The target is a head-tail connector protein from Clostridium. The site is a mostly helical surface, which an 88-residue minibinder meets mainly through its second and third helices.

Target sequence: MNVANLITVNEAKEWLNLDYDEDNFTFLMQVAYDAVVDSIDNIEEKLKSAKFKRKLKLCVLNTLVNMHDDKGVSTDKKEQYKYINQSMMLQLQYGTYSETDA

Starting binder: SRERRREIEEIARILEEDPEDFVFALFMLRRIILRDGEEMLSEEAKRAYKELDEVGKEYVKAKGPKAESLKKKLIRSVRDLIRALLSQ

Here is the predicted structure of the unmutated complex.
């Protein structure tokens, strides 16, 4: 899934209160999204839940902030995981999600 | 493969050095399993993987002393999965 369908660039800029080069920012946002979802079961079914989408959005934005504060992007997936909130990952993987969630 | 085994041994070392790194270990192991396919797991590894999922689901619901007990169980489940994977 393209991260732009979950988080607009403007939403991310407002969340982070930062002044960005838009092209680099879009790339970093996709990297953060991919790092989070790479280990999550049933992502397509979970994306039908509004509750899951809100949690995923927060997790991705948090990851993006951490990557940005470190002034770079690593291609090493182990290094990428250092930026991800582990408690949020557990919730995304093991939480209960339904299409009827609000 | 020799690369897969080395990856798992590195994860084992991380967890041995600090059990509080169990969440990182858990998700790194999941990445390997999803990459290689669950069908490639031994029966022992399949059982350990199922136990890990069951404990994980209970852990995210738990509070207080129950959460601490489940955290310890989850750490053991991650260790059991590592042992099973290295036995293949």
């Amino acid at each position: 899934m393209n991260v732009a369908n979950l988080i607009t660039v403007n939403e991310a800029k407002e969340w982070l209160n930062l002044d960005y080069d838009e092209d680099n920012f879009t790339f970093l946002m996709q990297v953060a999204y991919d790092a989070v979802v790479d280990s999550i079961d049933n992502i397509e079914e979970k994306l039908k839940s509004a509750k899951f989408k809100r949690k995923l959005k927060l997790c991705v934005l948090n990851t993006l902030v951490n990557m940005h504060d470190d002034k770079g992007v690593s291609t090493d997936k182990k290094e990428q995981y250092k930026y991800i909130n582990q408690s949020m990952m557990l919730q995304l993987q093991y939480g209960t999600y339904s299409e009827t969630d609000a | 493969s020799r690369e897969r085994r080395r990856e798992i041994e590195e994860i084992a070392r991380i967890l041995e050095e600090d059990p509080e790194d169990f969440v990182f270990a858990l998700f790194m192991l999941r990445r390997i399993i999803l990459r290689d396919g669950e069908e490639m797991l031994s029966e022992e590894a399949k059982r350990a993987y199922k136990e890990l999922d069951e404990v994980g689901k209970e852990y995210v619901k738990a509070k207080g002393p129950k959460a601490e007990s489940l955290k310890k169980k989850l750490i053991r489940s991650v260790r059991d999965l590592i042992r099973a994977l290295l036995s293949q």

On the target, Y81, M89, L90 and Y94 offer nonpolar surface, bordered by acidic D38 and D41, basic K77, K78 and K82, and polar S39, Q86 and Q93. The structures and binding effects here, however plausible, are computed rather than measured. Every substitution is in the binder, and each trial is compared with the baseline, the best design so far.

What does F24R do to a helix 2 phenylalanine that rests against the target's Y81?

Prediction: The modelled interaction gets stronger, and F24R enters the baseline. Arginine still lies against Y81, while the binder's D21 gains a hydrogen bond to target Q86 and its F27 backbone gains one to Y81. This spot may suit a long, partly polar side chain better than a phenyl ring.

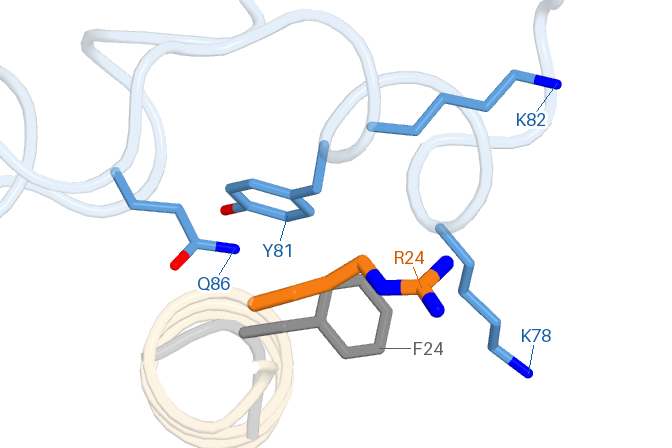
F24R beside target K78, Y81, K82 and Q86, with the old side chain gray, the new one orange and target residues blue. Throughout, dashed lines are the polar contacts of just the one model drawn; the text goes by what most predictions agree on, which may be fewer bonds.

How does E20R/R24V fare, replacing that arginine along with a loop glutamate that grazes target Q86?

Prediction: Predicted binding is essentially unchanged, so the baseline stays. R20 also just grazes Q86, and V24 only brushes Y81 and Q86. The binder's D21 loses its hydrogen bond, while its R31 picks up target D38. Arginine at 24 appears replaceable, at least in this pair.

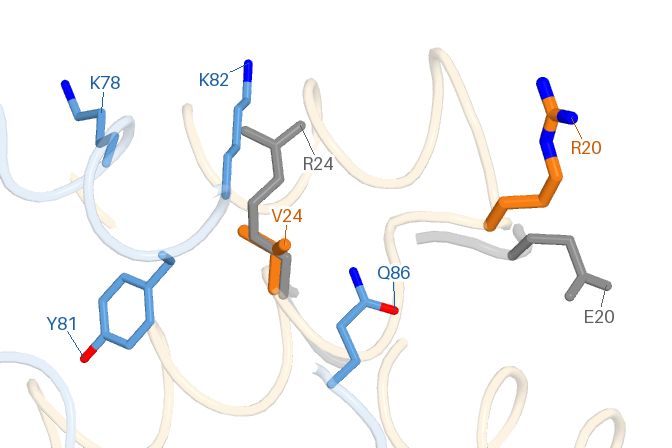
E20R/R24V with target K78, Y81, K82 and Q86.

What happens with G56A, at a helix 3 glycine that scarcely reaches the target's Y94?

Prediction: The predicted effect is neutral, and the substitution is set aside. A56 and the binder's L26 now both contact Y94, and the binder's E38 and D53 no longer sit close to the like-charged target D41. However, binder R30 loses a hydrogen bond to target Q93, so gains and losses may cancel.

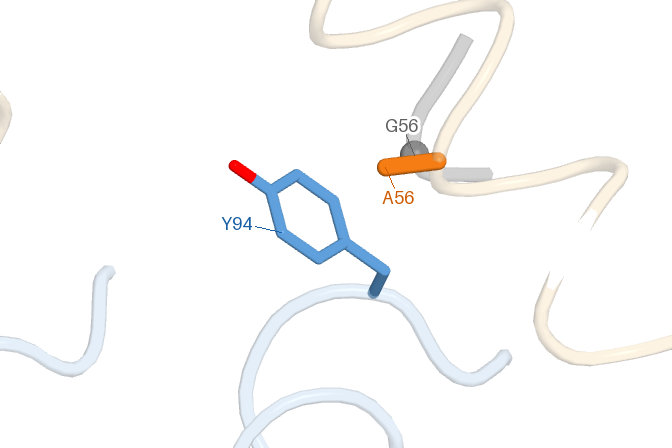
G56A next to target Y94.

What about E17A/R24K, which changes a helix 1 glutamate with no lasting target contact and the arginine on Y81?

Prediction: The design is about as likely to bind as the baseline, by the model, and is not kept. A17 stays clear of the target, K24 lightly touches K78, Y81 and Q86, and D21 again loses its bond. Perhaps removing phenylalanine from position 24 matters more than installing arginine.

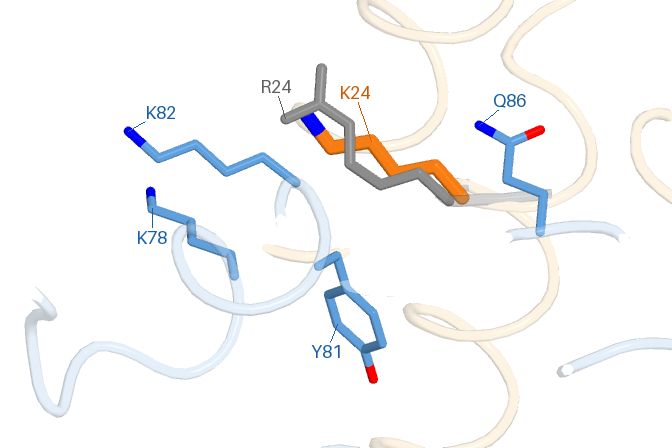
R24K with target K78, Y81, K82 and Q86.

What comes of R31M/G56A? In helix 2, R31 lies against target K77 and Y81 and hydrogen bonds to Y81 and the A35 backbone, while G56 sits at the edge of Y94.

Prediction: Predicted binding is improved, and both substitutions are carried forward. M31 gives up the hydrogen bonds but stays against K77, and A56 brings the same contact changes as before. Since G56A alone is neutral, methionine probably contributes, perhaps by removing a positive charge beside K77, though it may need the alanine too.

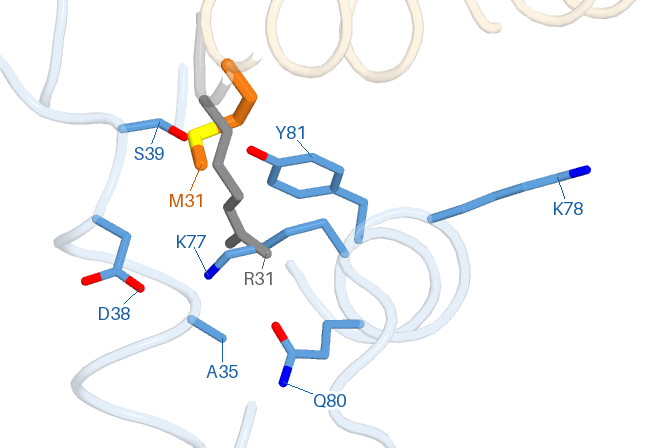
R31M among target A35, D38, S39, K77, K78, Q80 and Y81.

How does D21N affect the loop aspartate's hydrogen bond to target Q86, and the design as a whole?

Prediction: The modelled interaction holds level, and D21 stays. Asparagine hardly touches Q86, but the binder's V23 backbone bonds to it instead, which may compensate.

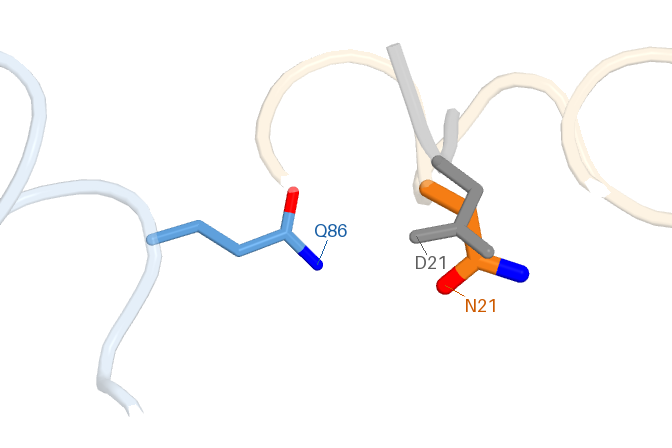
D21N beside target Q86.

What does A56Y do where the binder's alanine sits against target Y94?

Prediction: The design is far less likely to bind, by the model, and is dropped. No reliable bound arrangement emerges. A space that accepts glycine or alanine probably has no room for a tyrosine ring.

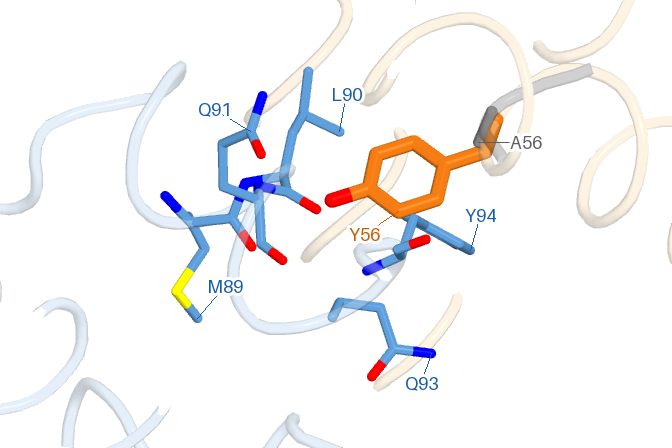
A56Y overlaid on the earlier design's pose, with target M89, L90, Q91, Q93 and Y94.

How does I14L/F27L fare? I14, in helix 1, has no steady partner, whereas F27, in helix 2, touches target S39, Y81, M89 and Q93.

Prediction: The predicted effect is negative, so neither is kept. L14 remains out of steady contact, and L27 reaches only Y81 and M89. The smaller side chain probably underfills this pocket, although I14L could share responsibility.

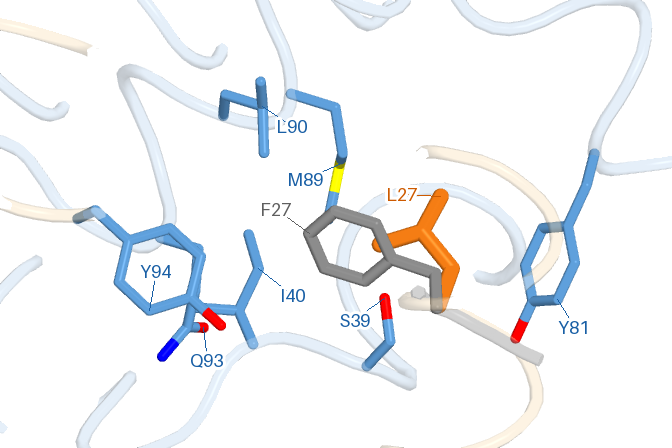
F27L with target S39, I40, Y81, M89, L90, Q93 and Y94.

And F27Y, which adds a hydroxyl to the ring lying among those same target residues?

Prediction: The modelled interaction gets weaker, and phenylalanine stays. Y27 keeps S39, Y81 and M89 but loses Q93. It hydrogen bonds to the target's A35 backbone, and binder R24 gains a bond to Y81. These additions may not repay the cost of burying a hydroxyl or shifting the ring.

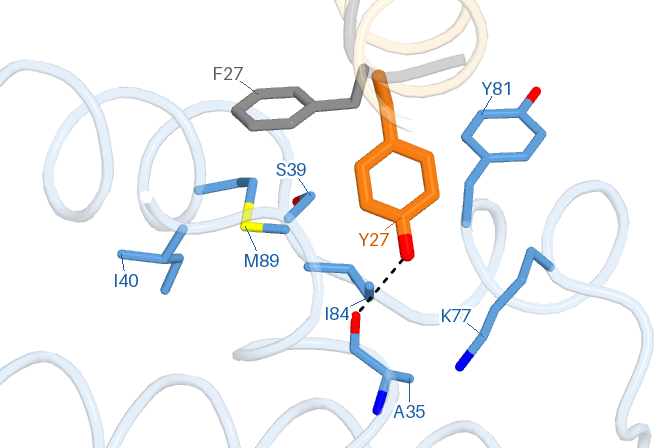
F27Y with target A35, S39, I40, K77, Y81, I84 and M89.

What follows from M28A, shortening a helix 2 methionine that lies on target K78 and Y81?

Prediction: Predicted binding shows no real change, and the baseline stands. Alanine still touches both residues, so the longer side chain seems dispensable in this setting.

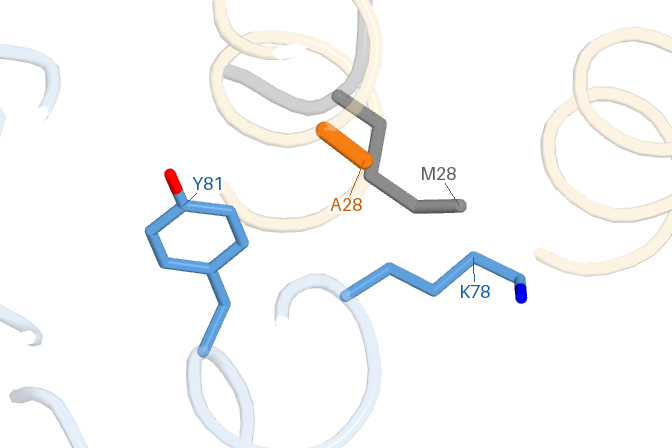
M28A beside target K78 and Y81.

What does R13Q/F27E do? R13, in helix 1, makes no consistent target contact, and F27 sits among target S39, Y81, M89 and Q93.

Prediction: Predicted binding is sharply reduced, and the pair is discarded. The model cannot place the binder with confidence. Putting a carboxylate in a largely nonpolar pocket is the likely cause, though R13Q is not tested separately.

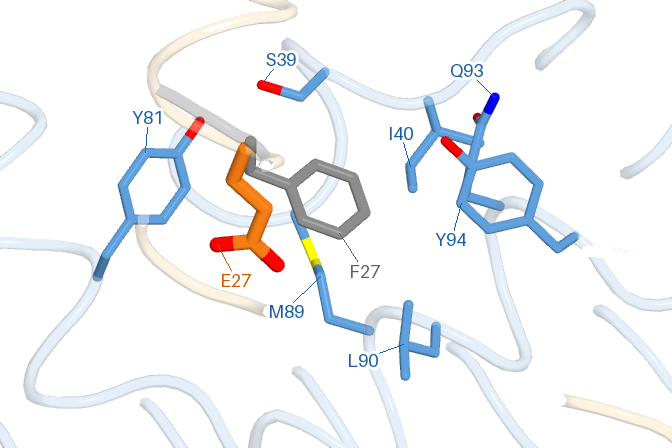
F27E overlaid on the earlier design's pose, with target S39, I40, Y81, M89, L90, Q93 and Y94.

How about L34M, at a helix 2 leucine that just brushes target D41?

Prediction: The predicted effect is negligible, so leucine remains. Methionine settles against target S39, suggesting that this peripheral position accommodates either nonpolar side chain.

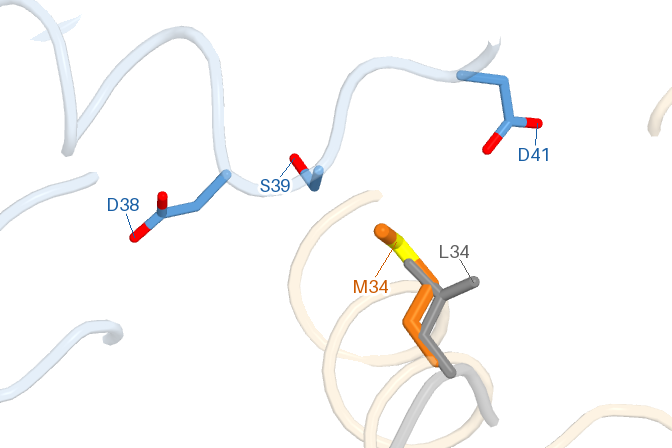
L34M with target D38, S39 and D41.

What happens with R30W? This helix 2 arginine forms a salt bridge with target D41, hydrogen bonds to the S39 backbone and rests on Q93.

Prediction: The modelled interaction gets much weaker, with no dependable pose, and the substitution is dropped. Tryptophan cannot form the salt bridge, and its rigid bulk probably fits this polar patch poorly.

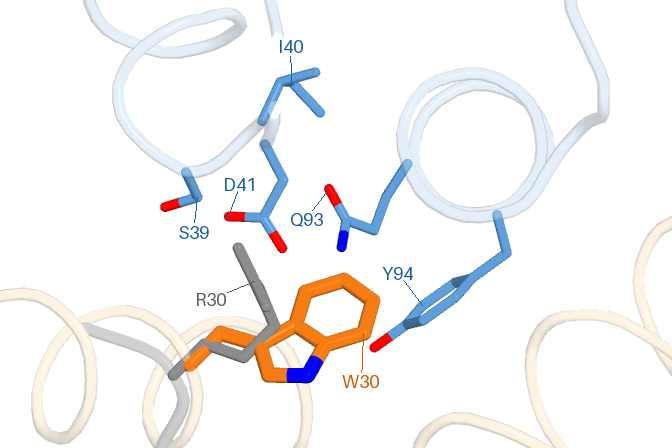
R30W overlaid on the earlier design's pose, with target S39, I40, D41, Q93 and Y94.

What does R30K do at the same arginine, with its links to target D41, S39 and Q93?

Prediction: The design is more likely to bind, by the model, and becomes the baseline. Lysine keeps the salt bridge and lies against all three residues. The hydrogen bond to the S39 backbone goes, but the binder's F27 backbone gains one to S39. Binder M31 and L34 reach target D38 and I40 respectively, while L26 leaves Y94. The slimmer cation may let helix 2 sit closer.

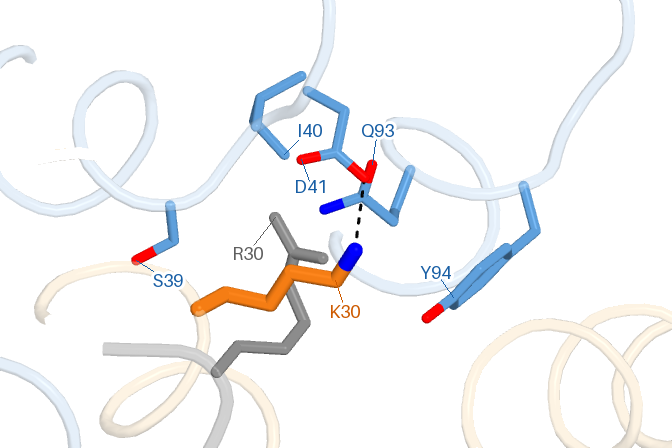
R30K with target S39, I40, D41, Q93 and Y94.

What does M31R do, restoring arginine where methionine now touches target D38, K77 and Y81?

Prediction: Predicted binding stays about the same, and M31 is retained. Arginine touches the same three residues, while binder D21 loses its bond to Q86. Any advantage of methionine thus seems to depend on its surroundings, and nearby D38 may now offset the charge of K77.

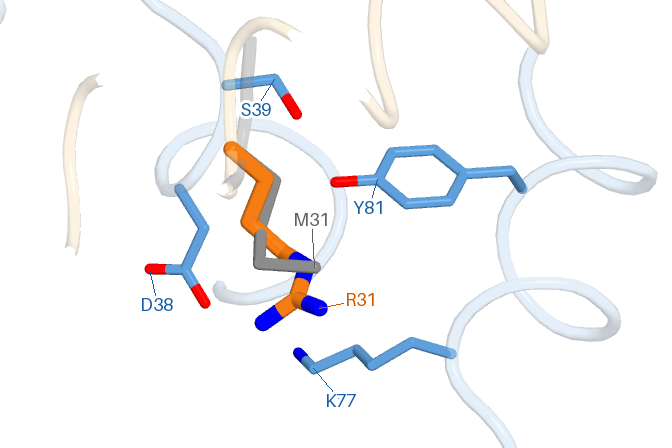
M31R with target D38, S39, K77 and Y81.

How does M28A fare alongside K30, with the methionine still lying on target K78 and Y81?

Prediction: This time the predicted effect is negative, so M28 stays. Alanine keeps Y81 but loses K78, and binder D21 loses its bond to Q86. That bond has gone before without penalty, which points to the missing K78 contact as the likelier cause.

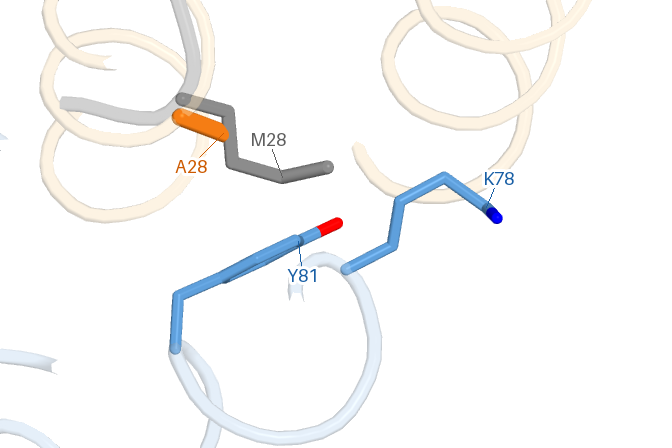
M28A with target K78 and Y81.

The best design overall carries F24R/R30K/R31M/G56A. By the model, it is far more likely to bind than the starting binder, and its interface is confidently predicted.

Final binder: SRERRREIEEIARILEEDPEDFVRALFMLKMIILRDGEEMLSEEAKRAYKELDEVAKEYVKAKGPKAESLKKKLIRSVRDLIRALLSQ

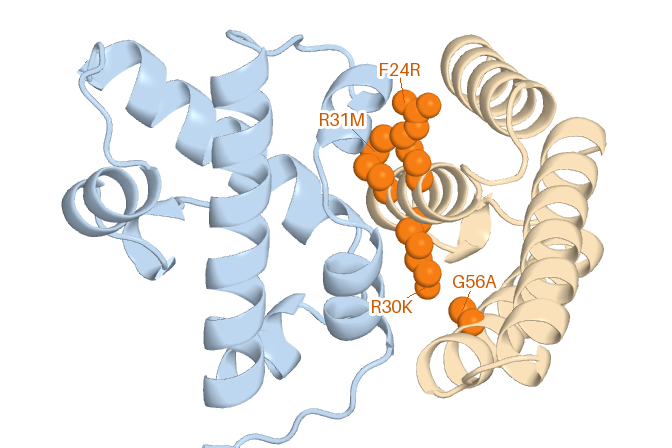
The whole final complex, with the target pale blue, the binder pale orange and side chains that differ from the start as orange spheres.

For this target, the predictions favor a binder with phenylalanine at 27, filling the space among target S39, Y81, M89, L90 and Q93, and a positive side chain at 30 facing target D41, preferably lysine. Position 56 should stay small against target Y94. Methionine at 28 maintains contact with target K78 and Y81, while the binder's V23, Y59 and V60, never varied here, cover L90.

There is more latitude elsewhere. Position 24 does better with arginine than phenylalanine, and accepts valine or lysine in the pairs tried. Position 31 takes methionine or, with K30 present, arginine, and 21 and 34 tolerate conservative swaps. The predictions argue against large rings at 30 or 56, against a hydroxyl at 27 and, less directly, against a smaller or acidic side chain there. They also caution that a substitution tolerated in one baseline, such as M28A, can be costly in the next.